The surface covered by the binder lay on an OmpR/PhoB-type domain-containing protein from Chloroflexota. It ran along a helix rich in basic side chains and onto a neighboring strand and loop bearing a tryptophan. The binder, a 93-residue minibinder, met it with its first and third helices. All structures and binding effects described here were computed, and none were measured.

Target sequence: MMNEKIAKSPLSLRRSKVFTTSDGEVVIDLKRYRVTVRGEIVRLTPMEFRLLSALVRRAGQVVPHKTLLTEVWGPEYVDKTHYLKLYIRYLRRKIEKDPSKPRYILTKWGVGYYFKP

Starting binder sequence: NSDDEDMELLFKVFQKALQRLKSSVEELVELSDDELEEALESFRRSFEKAAKSAAREYNINYKYLEIFLALFYDELDEARDHVKERRAERRRQ

The two are predicted to dock like this:
Amino acid sequence: MMNEKIAKSPLSLRRSKVFTTSDGEVVIDLKRYRVTVRGEIVRLTPMEFRLLSALVRRAGQVVPHKTLLTEVWGPEYVDKTHYLKLYIRYLRRKIEKDPSKPRYILTKWGVGYYFKP
Amino acid sequence: NSDDEDMELLFKVFQKALQRLKSSVEELVELSDDELEEALESFRRSFEKAAKSAAREYNINYKYLEIFLALFYDELDEARDHVKERRAERRRQ
């Protein structure tokens, strides 16, 4: 039986099916495939949600381009970075208050992307 | 051309332009703010010319040209931020 304190353990937060950003504005329900942004439900395509999920499961960690491409699109897409960049652009438009100045879905230029908890 | 061929042709042009931008980072870090903006504008124009030329030569659907222009503009903005962060790190030393 797992006896983890949810509020005090970073690992228990990462095992949760519901993720809430530190500012409380973005709520991601991984089990129900639902995203709420500033109190409103935001509809994501299946591919957009897969990408967001890959980032959120590793919140705070830079996920390399090739890792995201392989996990979301498959190994034959490992070099097709334009698909990844385009879907990051789509996610930002739906989640960020100002997509040109992102707060949650951030770039490590030349390396990959990360989700800021 | 099929949609996949159009995307692949423009992607090759995009990759070449992005690699040139990435390989220039150390030089860009040495520039003043005005010089940096001029250099980034030069990268923008160079990519636009190459992408538009490819689109015309291969009769690529304009929607794909618009997509890659937007993606490259994003790269220039992100490169600017990266360069400014690198410059700030040097000043703290």

## Candidate 1: E75D

Swapping in E75D left the binder with about the same predicted affinity as the starting design. In the third helix, the binder's Glu75 packed against the target's Lys85, formed a salt bridge with it and hydrogen-bonded to the target's Trp109. The shorter aspartate kept only the salt bridge, suggesting that the charge pairing mattered most. The starting design remained the current lead.

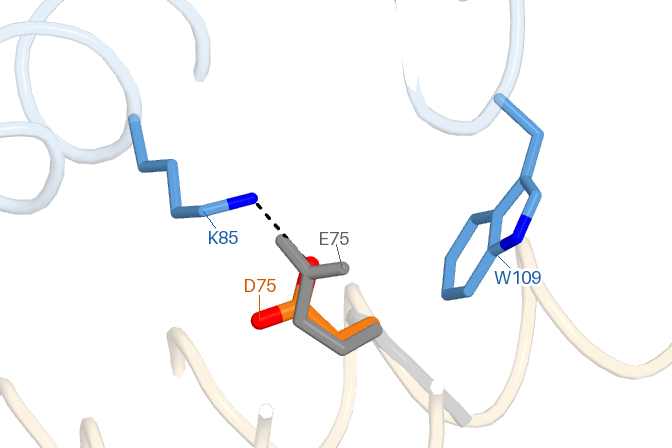
E75D beside the target's Lys85 and Trp109, with the old side chain gray, the new one orange and target residues blue. The close-ups each come from a single predicted structure, whose polar contacts are dashed; the text counts only contacts that most of the models share.

## Candidate 2: A79S

The predicted effect of A79S on binding was negative. Ala79, in the binder's third helix, rested against the target's Trp109, whereas serine only grazed it. The binder's Leu21 and Glu78 also lost their packing on that tryptophan, and Glu75 its hydrogen bond. A polar hydroxyl may have unsettled this largely nonpolar cluster. Alanine stayed.

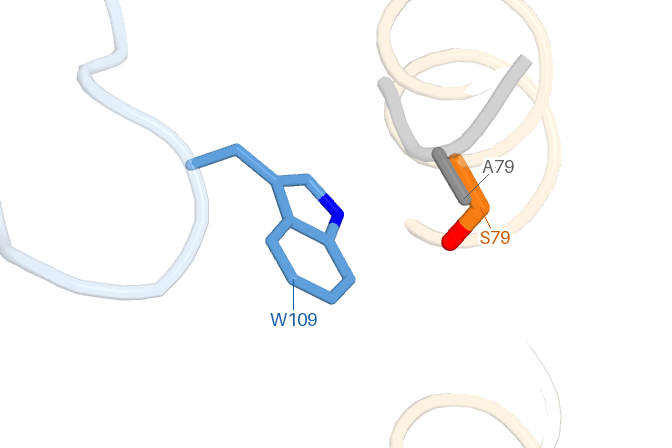
A79S beside the target's Trp109.

## Candidate 3: K22R

With K22R, the complex was expected to form about as readily as with the current lead. Lys22, in the binder's first helix, lay against the target's Trp109. Arginine preserved that contact and the positive charge, which now sat near the like charge of the target's Lys85. The replacement was not kept.

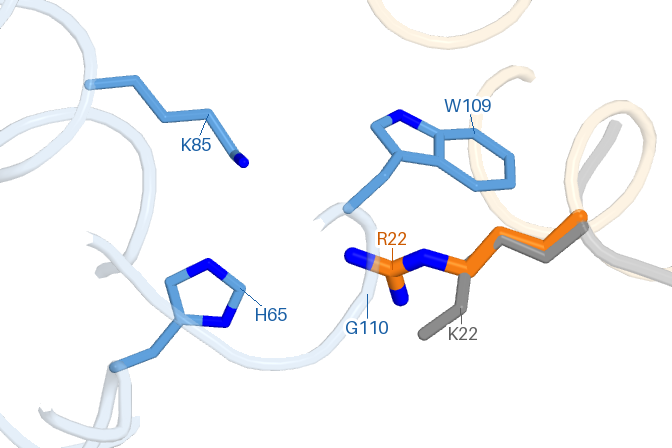
K22R with the target's His65, Lys85, Trp109 and Gly110.

## Candidate 4: F68M

Swapping in F68M gave a binder modelled to bind much like the current lead. Phenylalanine and methionine both packed from the third helix onto the target's His82, so an aromatic ring seemed dispensable here. New contacts from the binder's Met7 to that histidine, and from its Phe11 to the target's Thr81, brought no clear gain. Phe68 was retained.

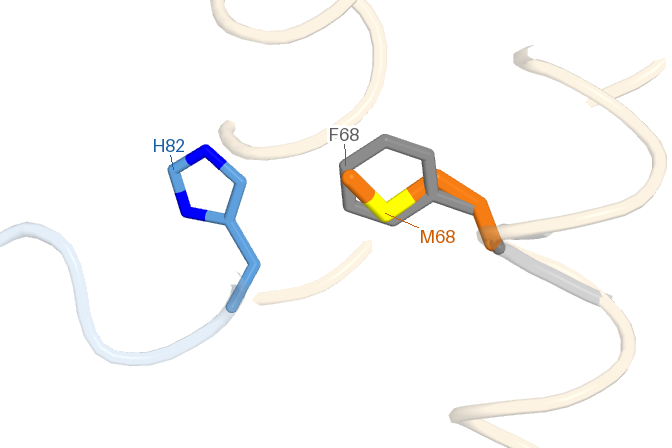
F68M beside the target's His82.

## Candidate 5: K22M

The computed effect of K22M on binding was positive. Methionine packed on the target's Trp109 as lysine had, but without a charge. Since arginine had brought no gain, the likely benefit was keeping a long side chain on the ring while removing a positive charge from beside a basic surface. This candidate became the current lead.

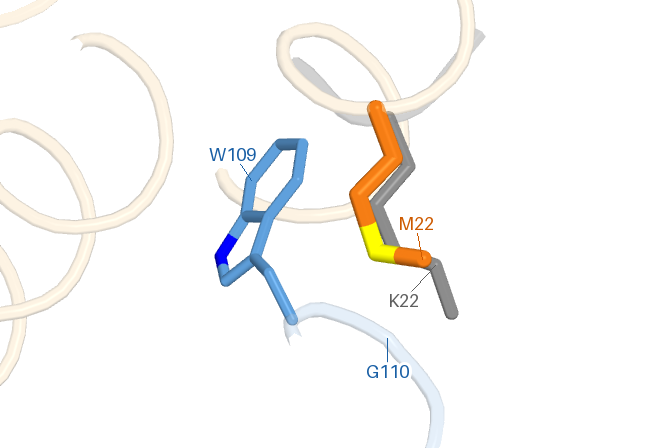
K22M beside the target's Trp109 and Gly110.

## Candidate 6: L10A

After L10A, the complex was predicted to form less readily. Neither leucine nor alanine at this first-helix position made steady contact with the target, so the interface offered no explanation. Leucine may have supported the binder's own fold, and it was retained.

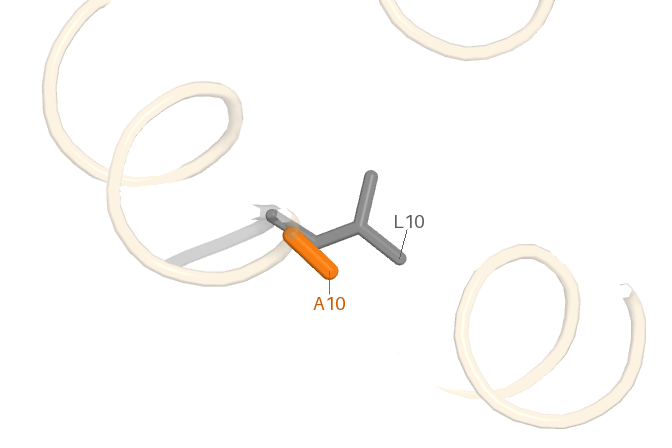
L10A, with no target residue close enough to be drawn.

## Candidate 7: F11A

Swapping in F11A produced a stronger predicted binder. Phe11, in the binder's first helix, had packed on the target's Lys80 and His82, while alanine touched only the histidine. A smaller side chain may have let the helix settle more comfortably, a reminder that more contact is not always better. The current lead now carried K22M and F11A.

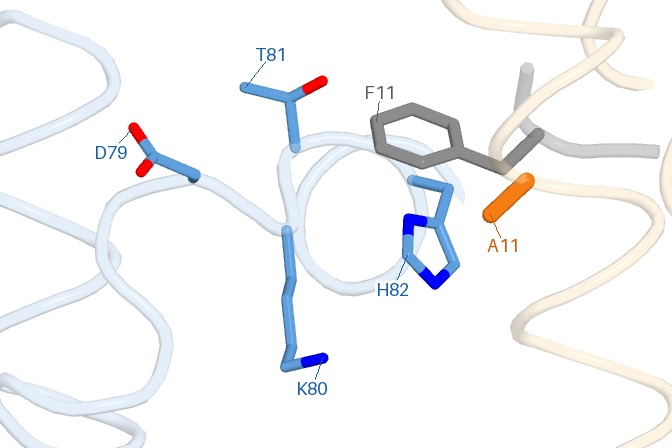
F11A with the target's Asp79, Lys80, Thr81 and His82.

## Candidate 8: E78F

The modelled effect of E78F on binding was strongly negative. From the binder's third helix, Glu78 formed a salt bridge with the target's Arg92, hydrogen-bonded to its Thr107 and packed on both Thr107 and Trp109. Phenylalanine kept the packing but could make neither polar interaction, which probably accounted for the loss. Glutamate stayed.

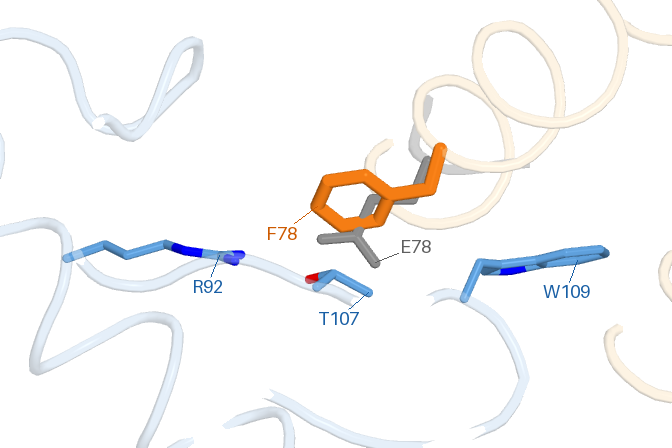
E78F among the target's Arg92, Thr107 and Trp109.

## Candidate 9: A70G

With A70G, the complex was expected to form less readily. Both alanine and glycine only brushed the target's Arg89, so the contacts did not explain the decline. Glycine tends to loosen helices and may have done so at this point in the binder's third helix. The replacement was dropped.

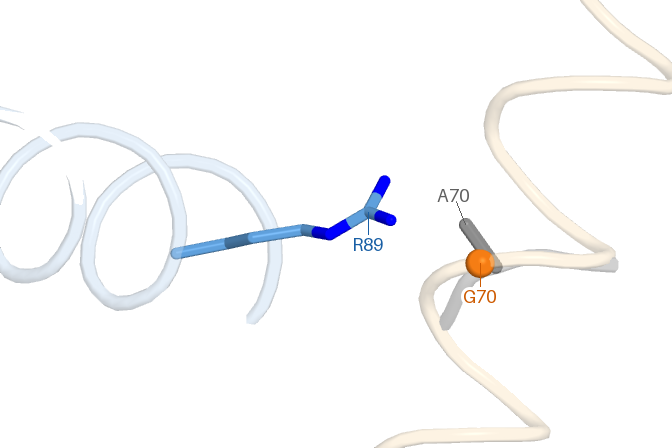
A70G near the target's Arg89.

## Candidate 10: D77R

Swapping in D77R made the binder stronger in the prediction. Asp77, in its third helix, had no lasting contact with the target, but the longer arginine reached a target loop and packed on Ser100. That added reach plausibly extended the interface. D77R joined the current lead.

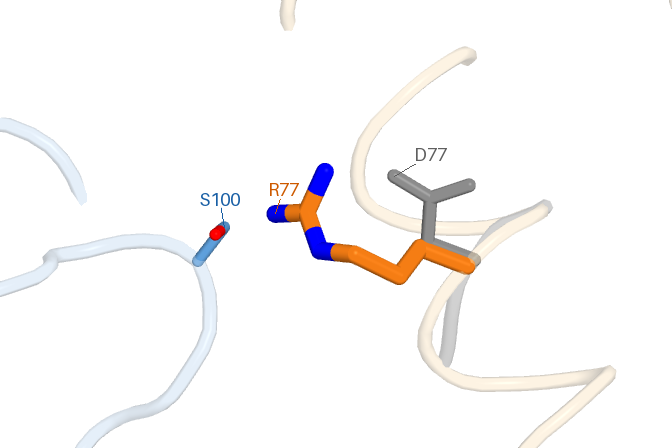
D77R beside the target's Ser100.

## Candidate 11: A79G

The predicted effect of A79G on binding was roughly neutral. Like serine earlier, glycine gave up most of alanine's contact with the target's Trp109, yet the neighboring contacts survived. Serine's penalty therefore seemed to come from its hydroxyl or the disturbance around it, more than from losing alanine's own contact. The current lead kept Ala79.

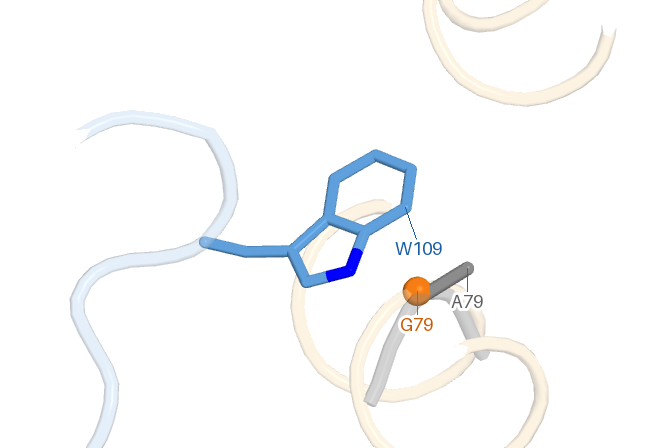
A79G beside the target's Trp109.

## Candidate 12: E75P

After E75P, the complex was predicted to form far less readily. Glu75 had engaged the target's Lys85 and Trp109, but with proline the binder could not be placed reliably, leaving no new contacts to interpret. Unlike the tolerated aspartate, proline lacks a negative charge and disrupts a helical backbone, and either could have contributed. It was discarded.

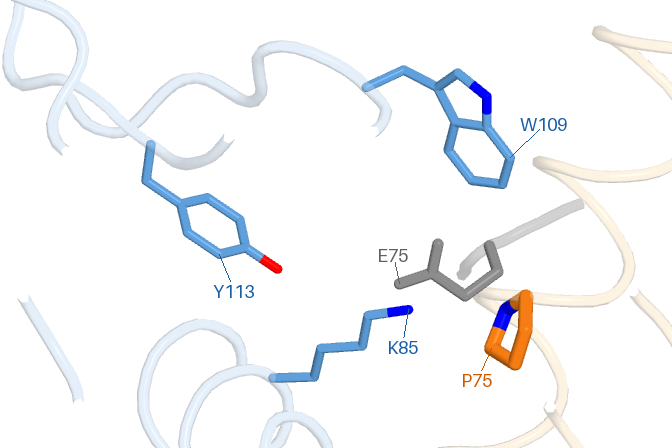
E75P with the target's Lys85, Trp109 and Tyr113.

## Candidate 13: D4Y, E8K, V25I and R77T

Swapping in D4Y, E8K, V25I and R77T together gave a much weaker predicted binder. In the first helix, position 4 made no steady target contact either way, and Ile25 packed on the target's Trp109 as valine had. Reversing the charge at position 8 removed a salt bridge to the target's Lys80. In the third helix, Thr77 no longer reached the target's Ser100, and Glu78 lost its packing on Trp109. These losses were plausible causes, but no single replacement could be blamed. None was kept.

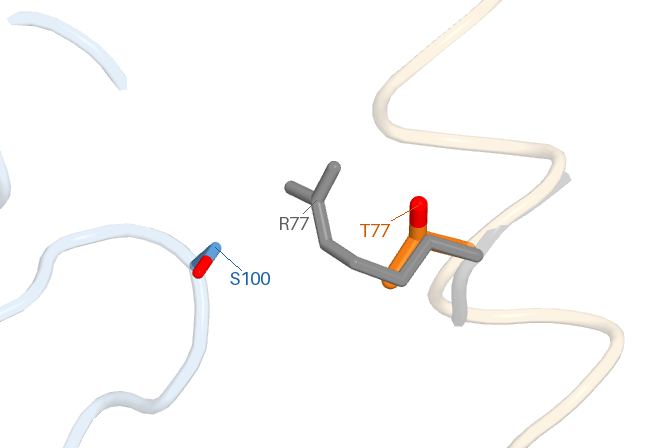
R77T near the target's Ser100.

## Candidate 14: M22Q, A70W, E78Y and A79I

The combined effect of M22Q, A70W, E78Y and A79I on computed binding was strongly negative. The binder's Met22, Glu78 and Ala79 had all touched the target's Trp109, while Ala70 skimmed its Arg89. No trustworthy arrangement of the new complex emerged. Losing the glutamate had already been costly with E78F, and added bulk or a more polar residue 22 might have compounded that. The current lead was unchanged.

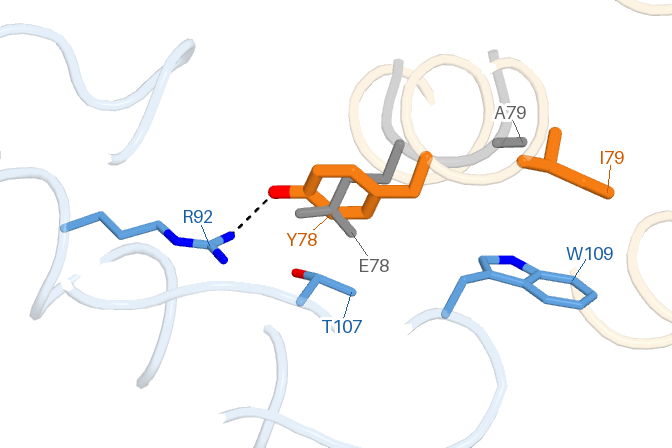
E78Y and A79I with the target's Arg92, Thr107 and Trp109.

## Candidate 15: N59G

With N59G, the complex was expected to form about as readily as before. The position lay in a binder loop and had no steady target contact with either residue. Loops often accommodate glycine, which fit this outcome. Asparagine was retained.

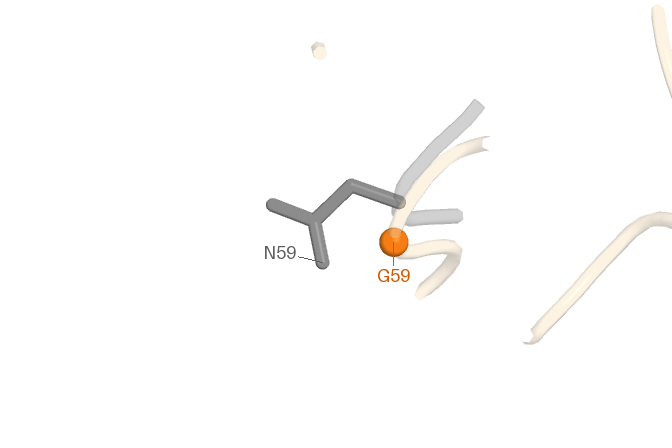
N59G, with no target residue close enough to be drawn.

## Candidate 16: E38A, S53A, N61S and Y64I

Swapping in E38A, S53A, N61S and Y64I together yielded a stronger predicted binder. Positions 38 and 53 lay in the binder's second helix, 61 in a loop and 64 in the third helix. None made steady contact with the target before or after, so the contacts left the gain unexplained. Alanine favors helices and the fold may have benefited, but credit belonged only to the set. All four were carried forward.

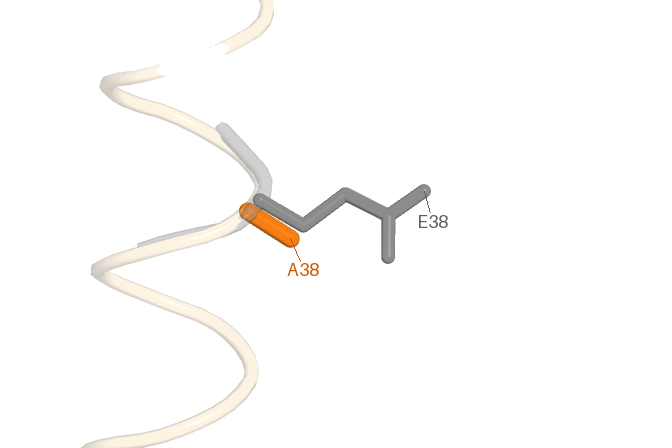
E38A, with no target residue close enough to be drawn.

## What the target favored

The best design overall combined F11A, K22M, E38A, S53A, N61S, Y64I and D77R. It was predicted to bind far better than the starting design, with a confidently modelled interface.

Final binder sequence: NSDDEDMELLAKVFQKALQRLMSSVEELVELSDDELEAALESFRRSFEKAAKAAAREYNISYKILEIFLALFYDELREARDHVKERRAERRRQ

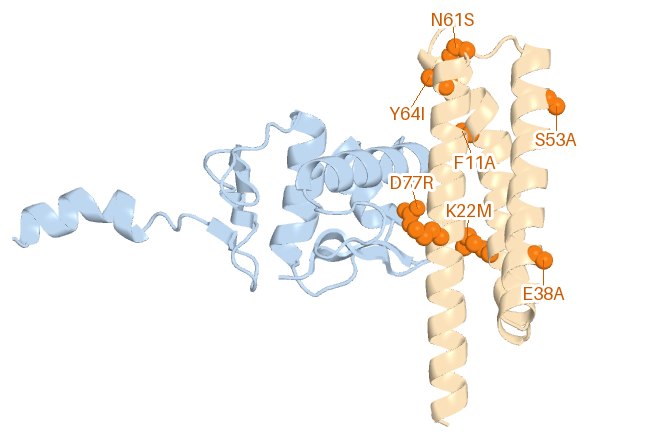
The final complex, with the target pale blue, the binder pale orange and side chains that differ from the start as orange spheres.

The predictions favored acidic binder residues facing the target's basic ones: Glu8 with Lys80, Asp74 with Arg89, Glu75 with Lys85 and Glu78 with Arg92. Aspartate could stand in at position 75, while Glu78 also supplied a hydrogen bond to the target's Thr107. At the edges, the binder's Gln15 hydrogen-bonded to the target's Thr81, and its long Arg77 to the backbone of the target's Ser100.

Around the target's Trp109, the models favored the binder's nonpolar Leu21, Met22 and Val25, alanine or glycine at 79, and packing from the binder's own His82. Along the target's helix, from its His82 to Leu86, they favored the binder's hydrophobic Met7, Phe14, Ile67 and Leu71, phenylalanine or methionine at 68, and a small residue at 11.

In the binder, the predictions argued against an aromatic residue at 78, proline at 75, serine at 79, glycine at 70 and trimming Leu10, and they preferred uncharged methionine to a positive charge at 22.